A helical minibinder against a DUF6933 protein

The target is a DUF6933 domain-containing protein from Lacinutrix neustonica, and the sequence used may be one domain of it. Its site is formed by helices and loops in which aromatic side chains lie among charged ones.

Target sequence: MTTPIYISKKLEKLVSKYVSQPTIESISKLGKWNGTVFYVNRKKCWLIVNAETKFSLIIPDLKASDIKNFQNVFLDNLYSQFIYENIILDFKELKKYIGEINILPTDGDRKTIGTQNYYLENIEYWKYEYGTFENMPFRDIAKRLNFTPTEVFKWKNPREVMITKIKTCA

Starting binder, 68 residues: MPTKKEKKKMVGEVINKFYDKLERKIEKNPENKEEIAKEIYKKFQEFNKKMRAKLDEKEIEEYSKIFS

Here is the predicted structure of the unmutated complex.
Amino acid sequence: MTTPIYISKKLEKLVSKYVSQPTIESISKLGKWNGTVFYVNRKKCWLIVNAETKFSLIIPDLKASDIKNFQNVFLDNLYSQFIYENIILDFKELKKYIGEINILPTDGDRKTIGTQNYYLENIEYWKYEYGTFENMPFRDIAKRLNFTPTEVFKWKNPREVMITKIKTCA
Amino acid sequence: MPTKKEKKKMVGEVINKFYDKLERKIEKNPENKEEIAKEIYKKFQEFNKKMRAKLDEKEIEEYSKIFS
């Protein structure tokens, strides 16, 4: 099973040599994600949003060595975010649900990209609120994005939708 | 008159107050969390529309009070 992460053109330009081609492999249990990049004090940060649940993950200051090891970087950051948000899932189960990660060119998913752009707008204002990279509480910022009610989910938030999704994976 | 940077910082503060109020109201009355979320988020949607139209200082202060 694989987890596709469809990246924006902005991000693709930065990581082109790590971009795969689409495959016919089975999609993993948590499904596809969309990723993009934003900057805080010239540091590259990735915003990665789950298409089905809109659950958001921020990986701050992601470097070339991190991209080479992206499988582990993604898993560790997602697991840490789940712990931070009191989402109970064993690391072995999360690793199984994610499987192999494929970084792919954008799939043009308008809904997920639209949500991602809305989140980036809030992050931009938070950059002014917190001032510097060192002061930005990235775990808490992602938690707030995942606490945002949505009409599509009948006013449930991405955290709640992700918890429900995880239960269906068991 | 606040500078452009100062206004953006004030907007960031209002965004944080929205999440603070949302969390507080849901924690106080969790059995009605969907209705609470709907009510507070609709006011936040109004703020977001005005953000895109460039808020003046008085509007930012008004929403700061709404989410206090």

All structures here are computed, and the effect of each change on binding is a model's estimate rather than a measurement.

The binder's first helix runs along target Y125, W126, Y128 and E129 and continues to R144 and F147. Its second helix covers target Y118, E121, P149 and W155. Each variant is made from the template, the best design so far, and compared with it. The starting binder is the first template.

The first variant combines G12N and K42R. Binder G12 lies lightly against target Y125, W126 and E129, and K42 grazes W155. Computed binding goes down sharply. N12 presses on Y125 and hydrogen-bonds to E129, while R42 stays marginal. Binder K5 and K9 lose target Y128, and I15 loses N122, which suggests that a side chain in place of glycine displaces the first helix.

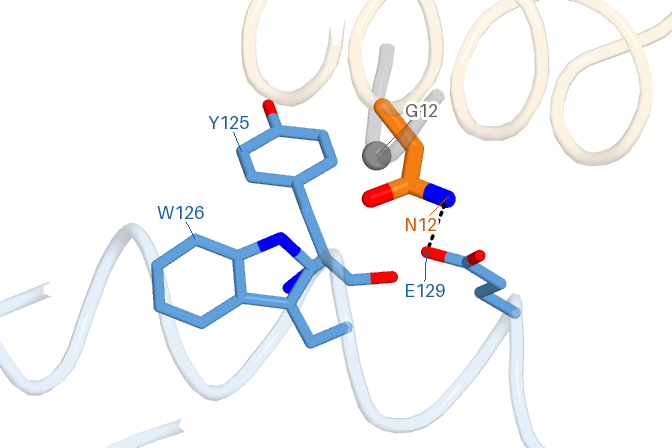
G12N beside target Y125, W126 and E129, with the old side chain gray, the new one orange and target residues blue. The close-ups each come from a single predicted structure, whose polar contacts are dashed; the description keeps to bonds found in a majority of the models.

Next come K8F and Y41F. Binder K8 rests on target Y125 and Y128, while Y41 hydrogen-bonds to Y118 and lies against T148, P149 and W155. Here computed binding goes down. Both phenylalanines keep the packing, but F41 has no hydroxyl for Y118, and the salt bridge from binder D20 to target R144 disappears. This pair alone cannot show which edit is responsible.

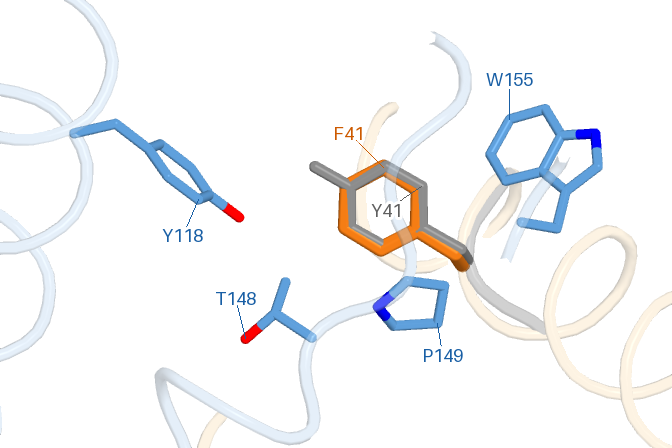
Y41F with target Y118, T148, P149 and W155.

Y19L and D20Y alter neighbors on the first helix. Binder Y19 lies against target W126, R144 and T148 and hydrogen-bonds to T148, and D20 pairs with R144. The result is a large fall in computed binding. L19 retains W126 and R144 but not T148, Y20 finds no lasting partner, and binder L22 and E23 come off target F147. Leucine probably cannot span the distance that tyrosine does, although the lost salt bridge may contribute.

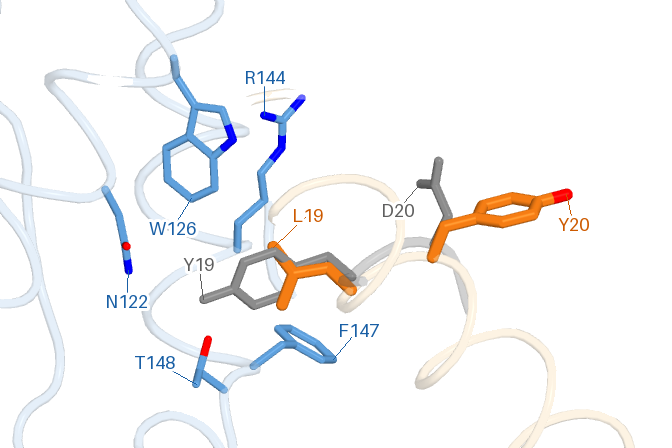
Y19L and D20Y near target W126, R144, F147 and T148.

In the second helix, K33I replaces a lysine that forms a salt bridge with target E160, and F44T replaces a ring that just brushes Y118. Computed binding drops steeply. I33 settles against P149 and T44 remains peripheral, while binder L22 loses F147 and P149 and Y19 trades its bond with T148 for one with N122. These changes on the other helix hint that F44 may support the binder's own fold.

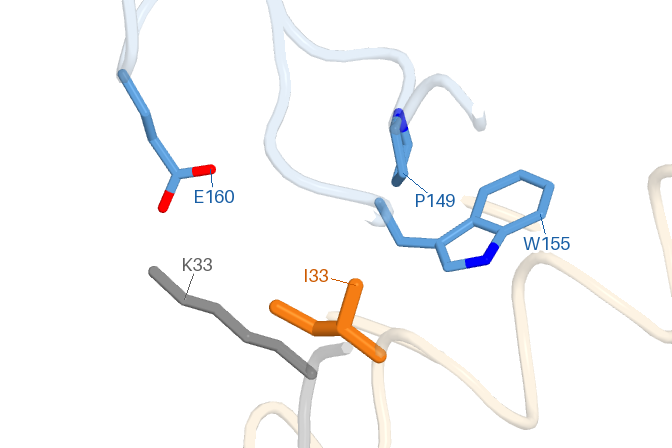
K33I with target P149, W155 and E160.

V11W and G12R enlarge two adjacent residues. Binder V11 sits on target Y125, and G12 has only faint contact with Y125, W126 and E129. Computed binding goes down a long way. W11 keeps Y125, and R12 spreads over Y125, W126 and Y128 and forms a salt bridge with E129. Yet binder K5 and K9 again leave Y128, so the new contacts seem to come at the expense of the helix's fit.

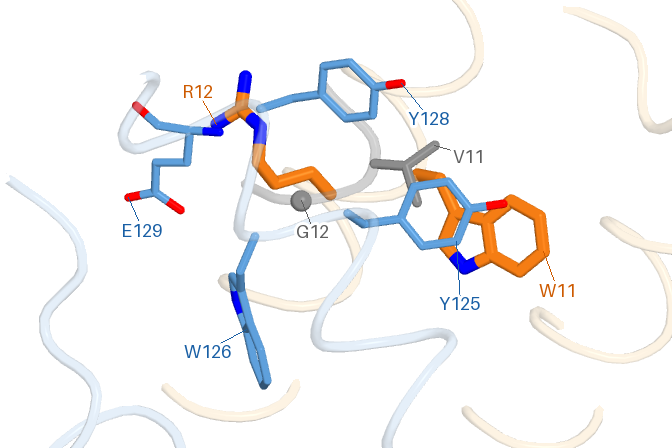
G12R and V11W against target Y125, W126, Y128 and E129.

The next variant carries K5R and N16T. Binder K5 leans on target Y128, and N16 touches W126 and hydrogen-bonds to it, Y130 and R144. Computed binding goes up, and both edits enter the template. R5 stays on Y128, while T16 keeps the bonds to W126 and R144 and exchanges Y130 for E129. A compact hydroxyl-bearing side chain may suit this polar spot, though the credit cannot be divided. The gain comes despite loss of the bridge from binder D20 to target R144.

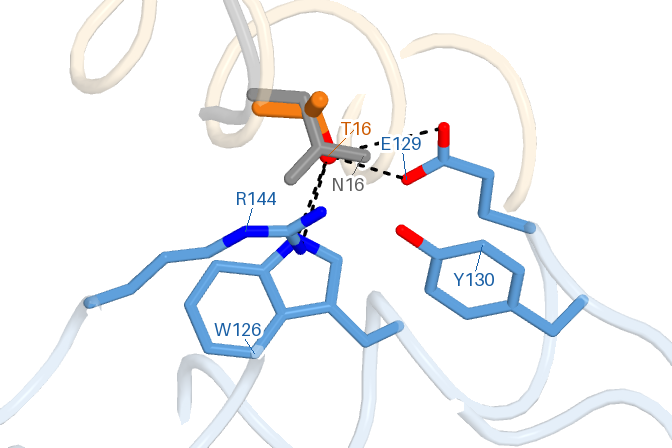
N16T among target W126, E129, Y130 and R144.

Y19M and L22G change the tyrosine that spans target W126, R144 and T148 and the leucine that covers F147 and P149. With this pair, computed binding falls heavily. M19 touches W126 and R144 but misses T148, G22 offers no contact, and binder E23 slips off F147. The likely cost is lost cover over the target's 147 to 149 stretch, and glycine may also loosen the helix.

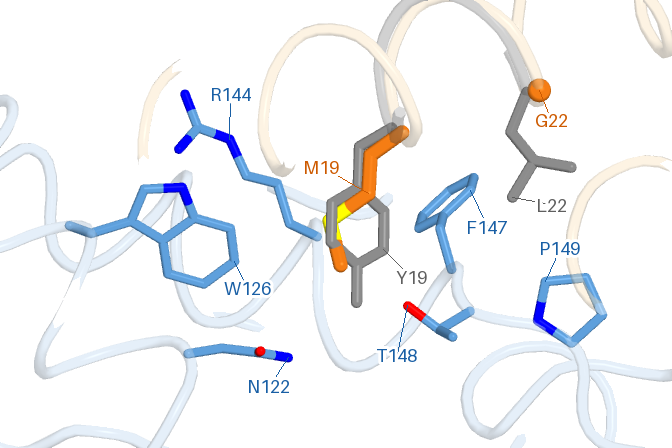
Y19M and L22G near target W126, R144, F147, T148 and P149.

E23R is paired with E34I. Binder E23 lies against target F147, while E34 touches W155, forms a salt bridge with K156 and sits near the like charge of E160. Computed binding is about the same, so the template stands. R23 keeps F147 and I34 keeps W155. At position 34, losing an attraction and a repulsion together may roughly cancel.

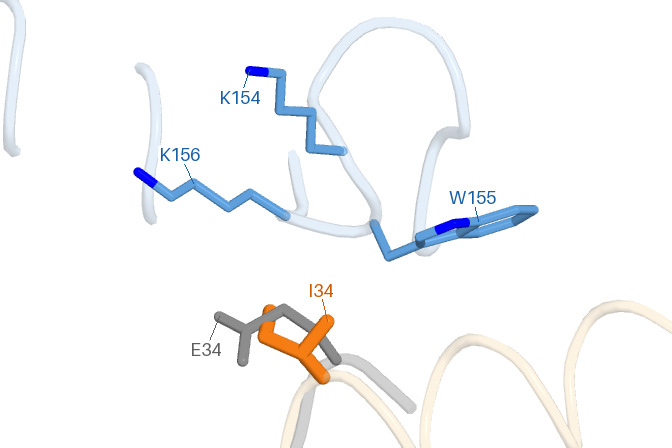
E34I beside target K154, W155 and K156.

N48Q lengthens a binder residue that touches and hydrogen-bonds to target Y118, and E57L changes a third-helix residue with no regular target contact. Computed binding rises, and this variant becomes the template, retaining R5 and T16. Q48 preserves the Y118 contacts and adds a hydrogen bond to N122, plausibly because an extra methylene extends the amide's reach. L57 stays off the target, although an indirect effect cannot be excluded.

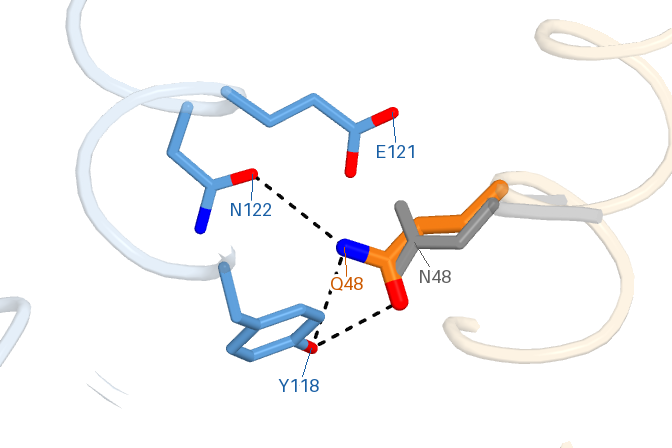
N48Q with target Y118, E121 and N122.

T16Q and R52N follow. Binder T16 hydrogen-bonds to target W126, E129 and R144, and R52 lies along E121 in a salt bridge. Computed binding goes down. Q16 bonds to E129, Y130 and R144 but no longer to W126, N52 scarcely reaches E121, and binder I26 loses its contact with target F147. Either the broken ion pair or the longer side chain at 16 could account for the decline.

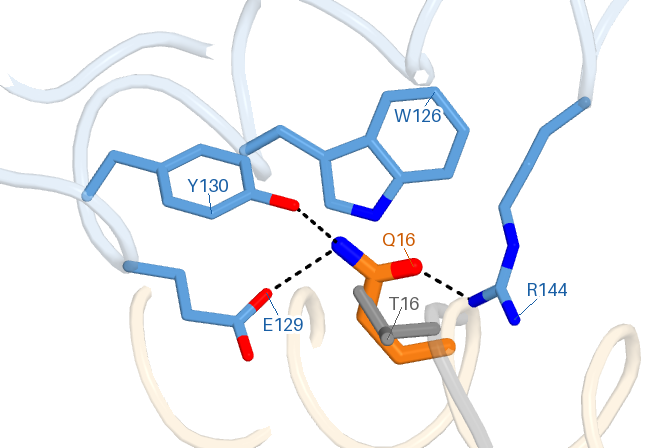
T16Q among target W126, E129, Y130 and R144.

E13D shortens a binder residue resting on target E129, and Y41K replaces the ring that bonds to Y118 and covers T148, P149 and W155. There is little change in computed binding, and neither edit is kept. D13 sits near the like charge of E129. K41 gives up Y118 and T148, but lies along P149 and W155 and hydrogen-bonds to the P149 backbone, which may compensate.

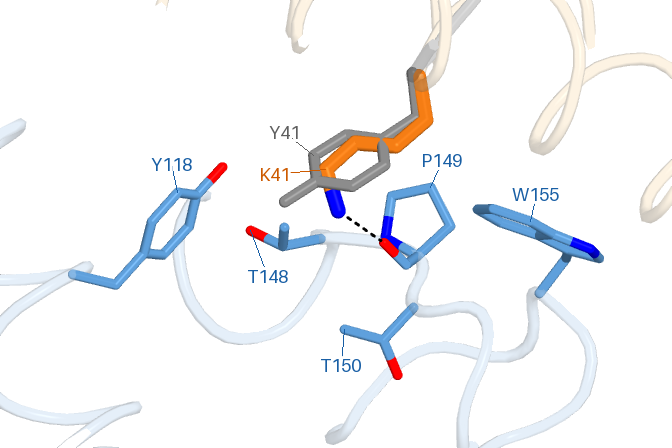
Y41K with target Y118, T148, P149, T150 and W155.

R5H and E23G alter the binder residues touching target Y128 and F147, respectively. Computed binding holds roughly level, leaving the template in place. H5 still meets Y128, whereas G23 hardly touches F147 and binder I26 loses it. These outer contacts with F147 appear dispensable while L22 remains.

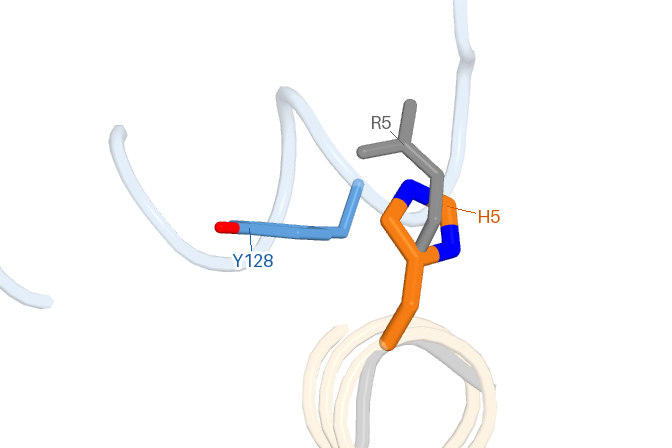
R5H beside target Y128.

E13Q and K33S each remove a binder charge, one lying against target E129 and the other paired with E160. Again computed binding is essentially unchanged, and the edits are dropped. Q13 keeps its contact, while S33 has none. The E160 bridge therefore seems optional, so the earlier fall with K33I and F44T more likely reflects the isoleucine or the loss of F44.

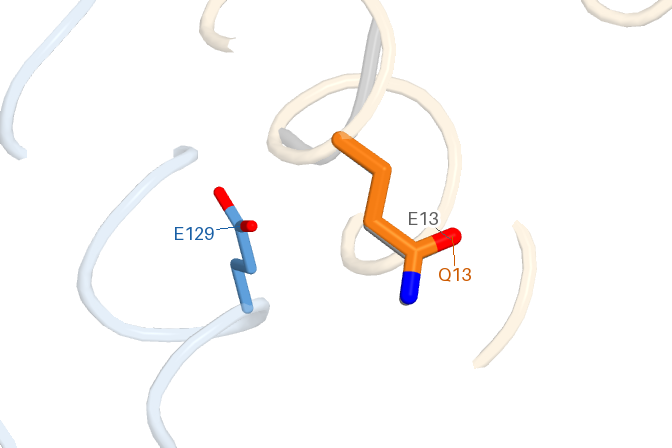
E13Q beside target E129.

I15L is combined with Y41F. Binder I15 nestles against target N122, Y125 and W126, and Y41 bonds to Y118 and covers T148, P149 and W155. Computed binding stays about where it was, as does the template. Both replacements preserve the packing, and only the bond to Y118 goes. The hydroxyl thus looks unnecessary here, casting suspicion on K8F in the earlier pair, although that template was different.

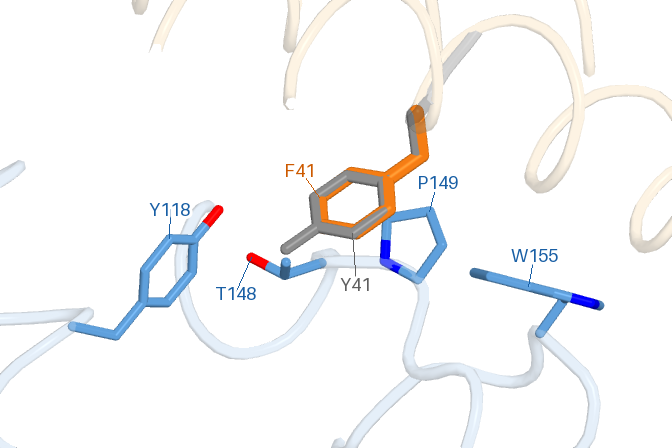
Y41F against target Y118, T148, P149 and W155.

G12N and Y19L now appear together. Binder G12 skims target Y125, W126 and E129, and Y19 touches W126, R144, F147 and T148, with a hydrogen bond to T148. Computed binding goes down sharply. The model cannot place this binder reliably, so no new contacts can be described. The outcome agrees with the earlier variants carrying either edit.

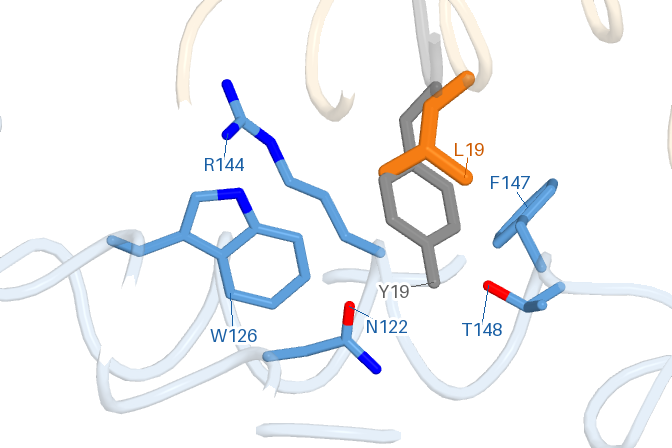
Y19L with target N122, W126, R144, F147 and T148.

K9R and G12T change a lysine lying on target Y128 and E129 and the glycine that faces Y125, W126 and E129. Computed binding declines. T12 contacts those same residues and bonds to the Y125 backbone, but R9 only grazes Y128, and binder K8, E13 and I15 lose Y125, E129 and N122, respectively. Even a modest side chain at 12 seems to disturb its neighbors.

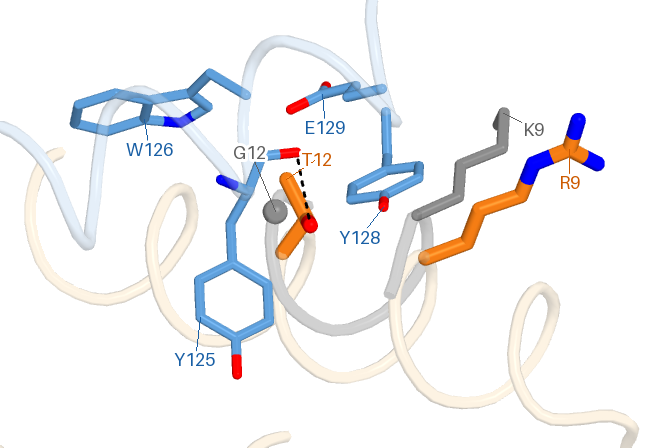
G12T and K9R near target Y125, W126, Y128 and E129.

K9L and T16D replace the binder lysine on target Y128 and E129 and the threonine bonded to W126, E129 and R144. No clear shift in computed binding follows, and the template is retained. L9 preserves the lysine's packing. D16 keeps the W126 bond and forms a salt bridge with R144, but its charge also lies near E129, which may offset the attraction.

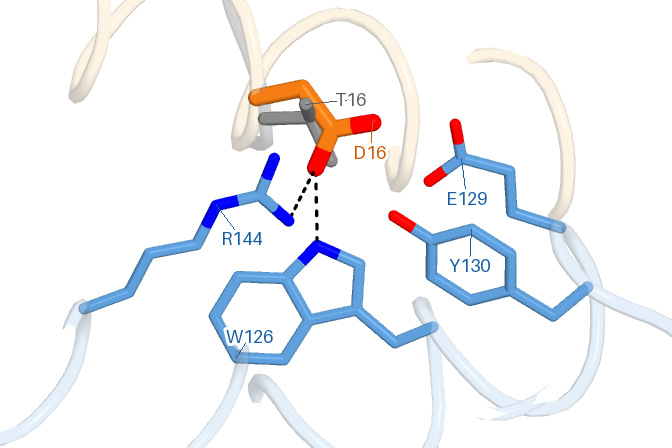
T16D among target W126, E129, Y130 and R144.

R5F and F44Y change the binder arginine on target Y128 and the ring at the fringe of Y118 and N122. Computed binding remains much the same, so neither is carried forward. F5 stays on Y128, and Y44 gains a hydrogen bond to N122 without evident benefit. Unlike threonine, tyrosine preserves the ring at 44, consistent with a need for bulk there.

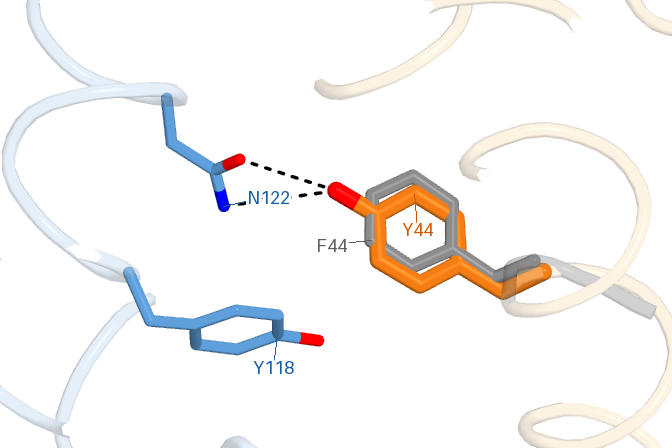
F44Y with target Y118 and N122.

Y41L and R52A remove the binder tyrosine that meets target Y118, T148, P149 and W155 and the arginine paired with E121. Computed binding goes down by a wide margin. L41 keeps only P149 and W155, A52 makes no contact, and binder Y19 and K42 stop resting on T148 and W155, respectively. Both variants lacking R52 fare worse, which points to its salt bridge, though leucine may also be a poorer substitute at 41 than phenylalanine or lysine.

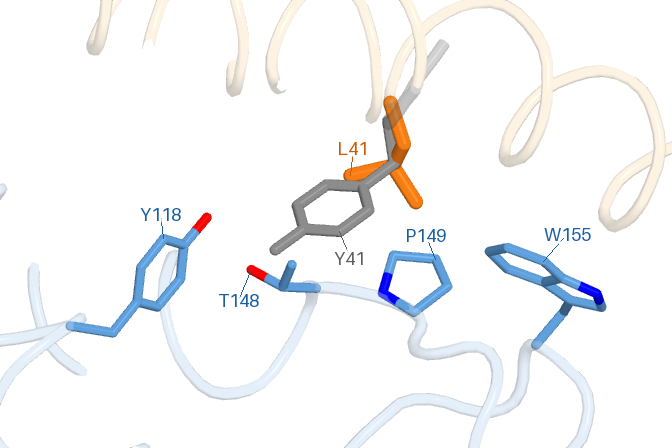
Y41L with target Y118, T148, P149 and W155.

The best design overall is the template carrying K5R, N16T, N48Q and E57L. Its computed binding is far above that of the starting binder, and its interface is predicted with confidence.

Final sequence: MPTKREKKKMVGEVITKFYDKLERKIEKNPENKEEIAKEIYKKFQEFQKKMRAKLDLKEIEEYSKIFS

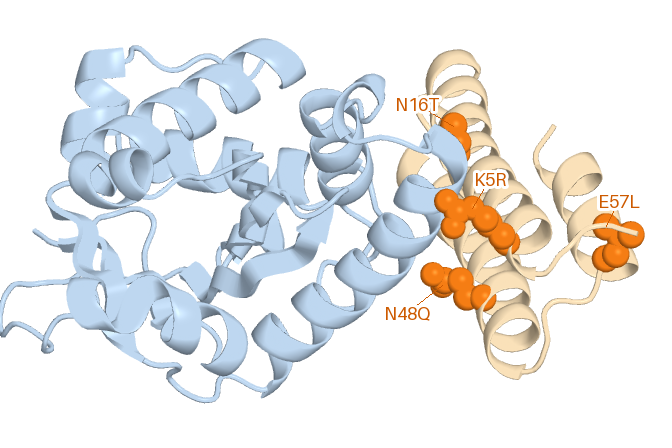
The whole final complex, with the target pale blue, the binder pale orange and side chains that differ from the start as orange spheres.

Since edits always come in pairs, the preferences at single positions are inferences. The predictions favor a first helix lying close against target Y125 and W126, with glycine at binder position 12 and an aliphatic residue, isoleucine or leucine, at 15. They favor tyrosine at 19 to reach from W126 to T148, and leucine at 22 over F147 and P149. Position 16 suits a short polar residue between W126, E129 and R144, with threonine in the best design and aspartate comparable.

On the second helix, the predictions favor glutamine at 48 to link target Y118 and N122, arginine at 52 opposite E121, and an aromatic ring at 44. Position 41 appears to need a ring or a long lysine chain over P149 and W155, but not a hydroxyl. Binder positions 5, 9, 13, 23 and 34 accept varied chemistry, and 33 accepts serine. The changes to avoid, by these predictions, are adding a side chain at 12, replacing the tyrosine at 19, and shrinking 22, 44 or 52. A new hydrogen bond or salt bridge is unlikely to raise computed binding if it unseats the contacts around it.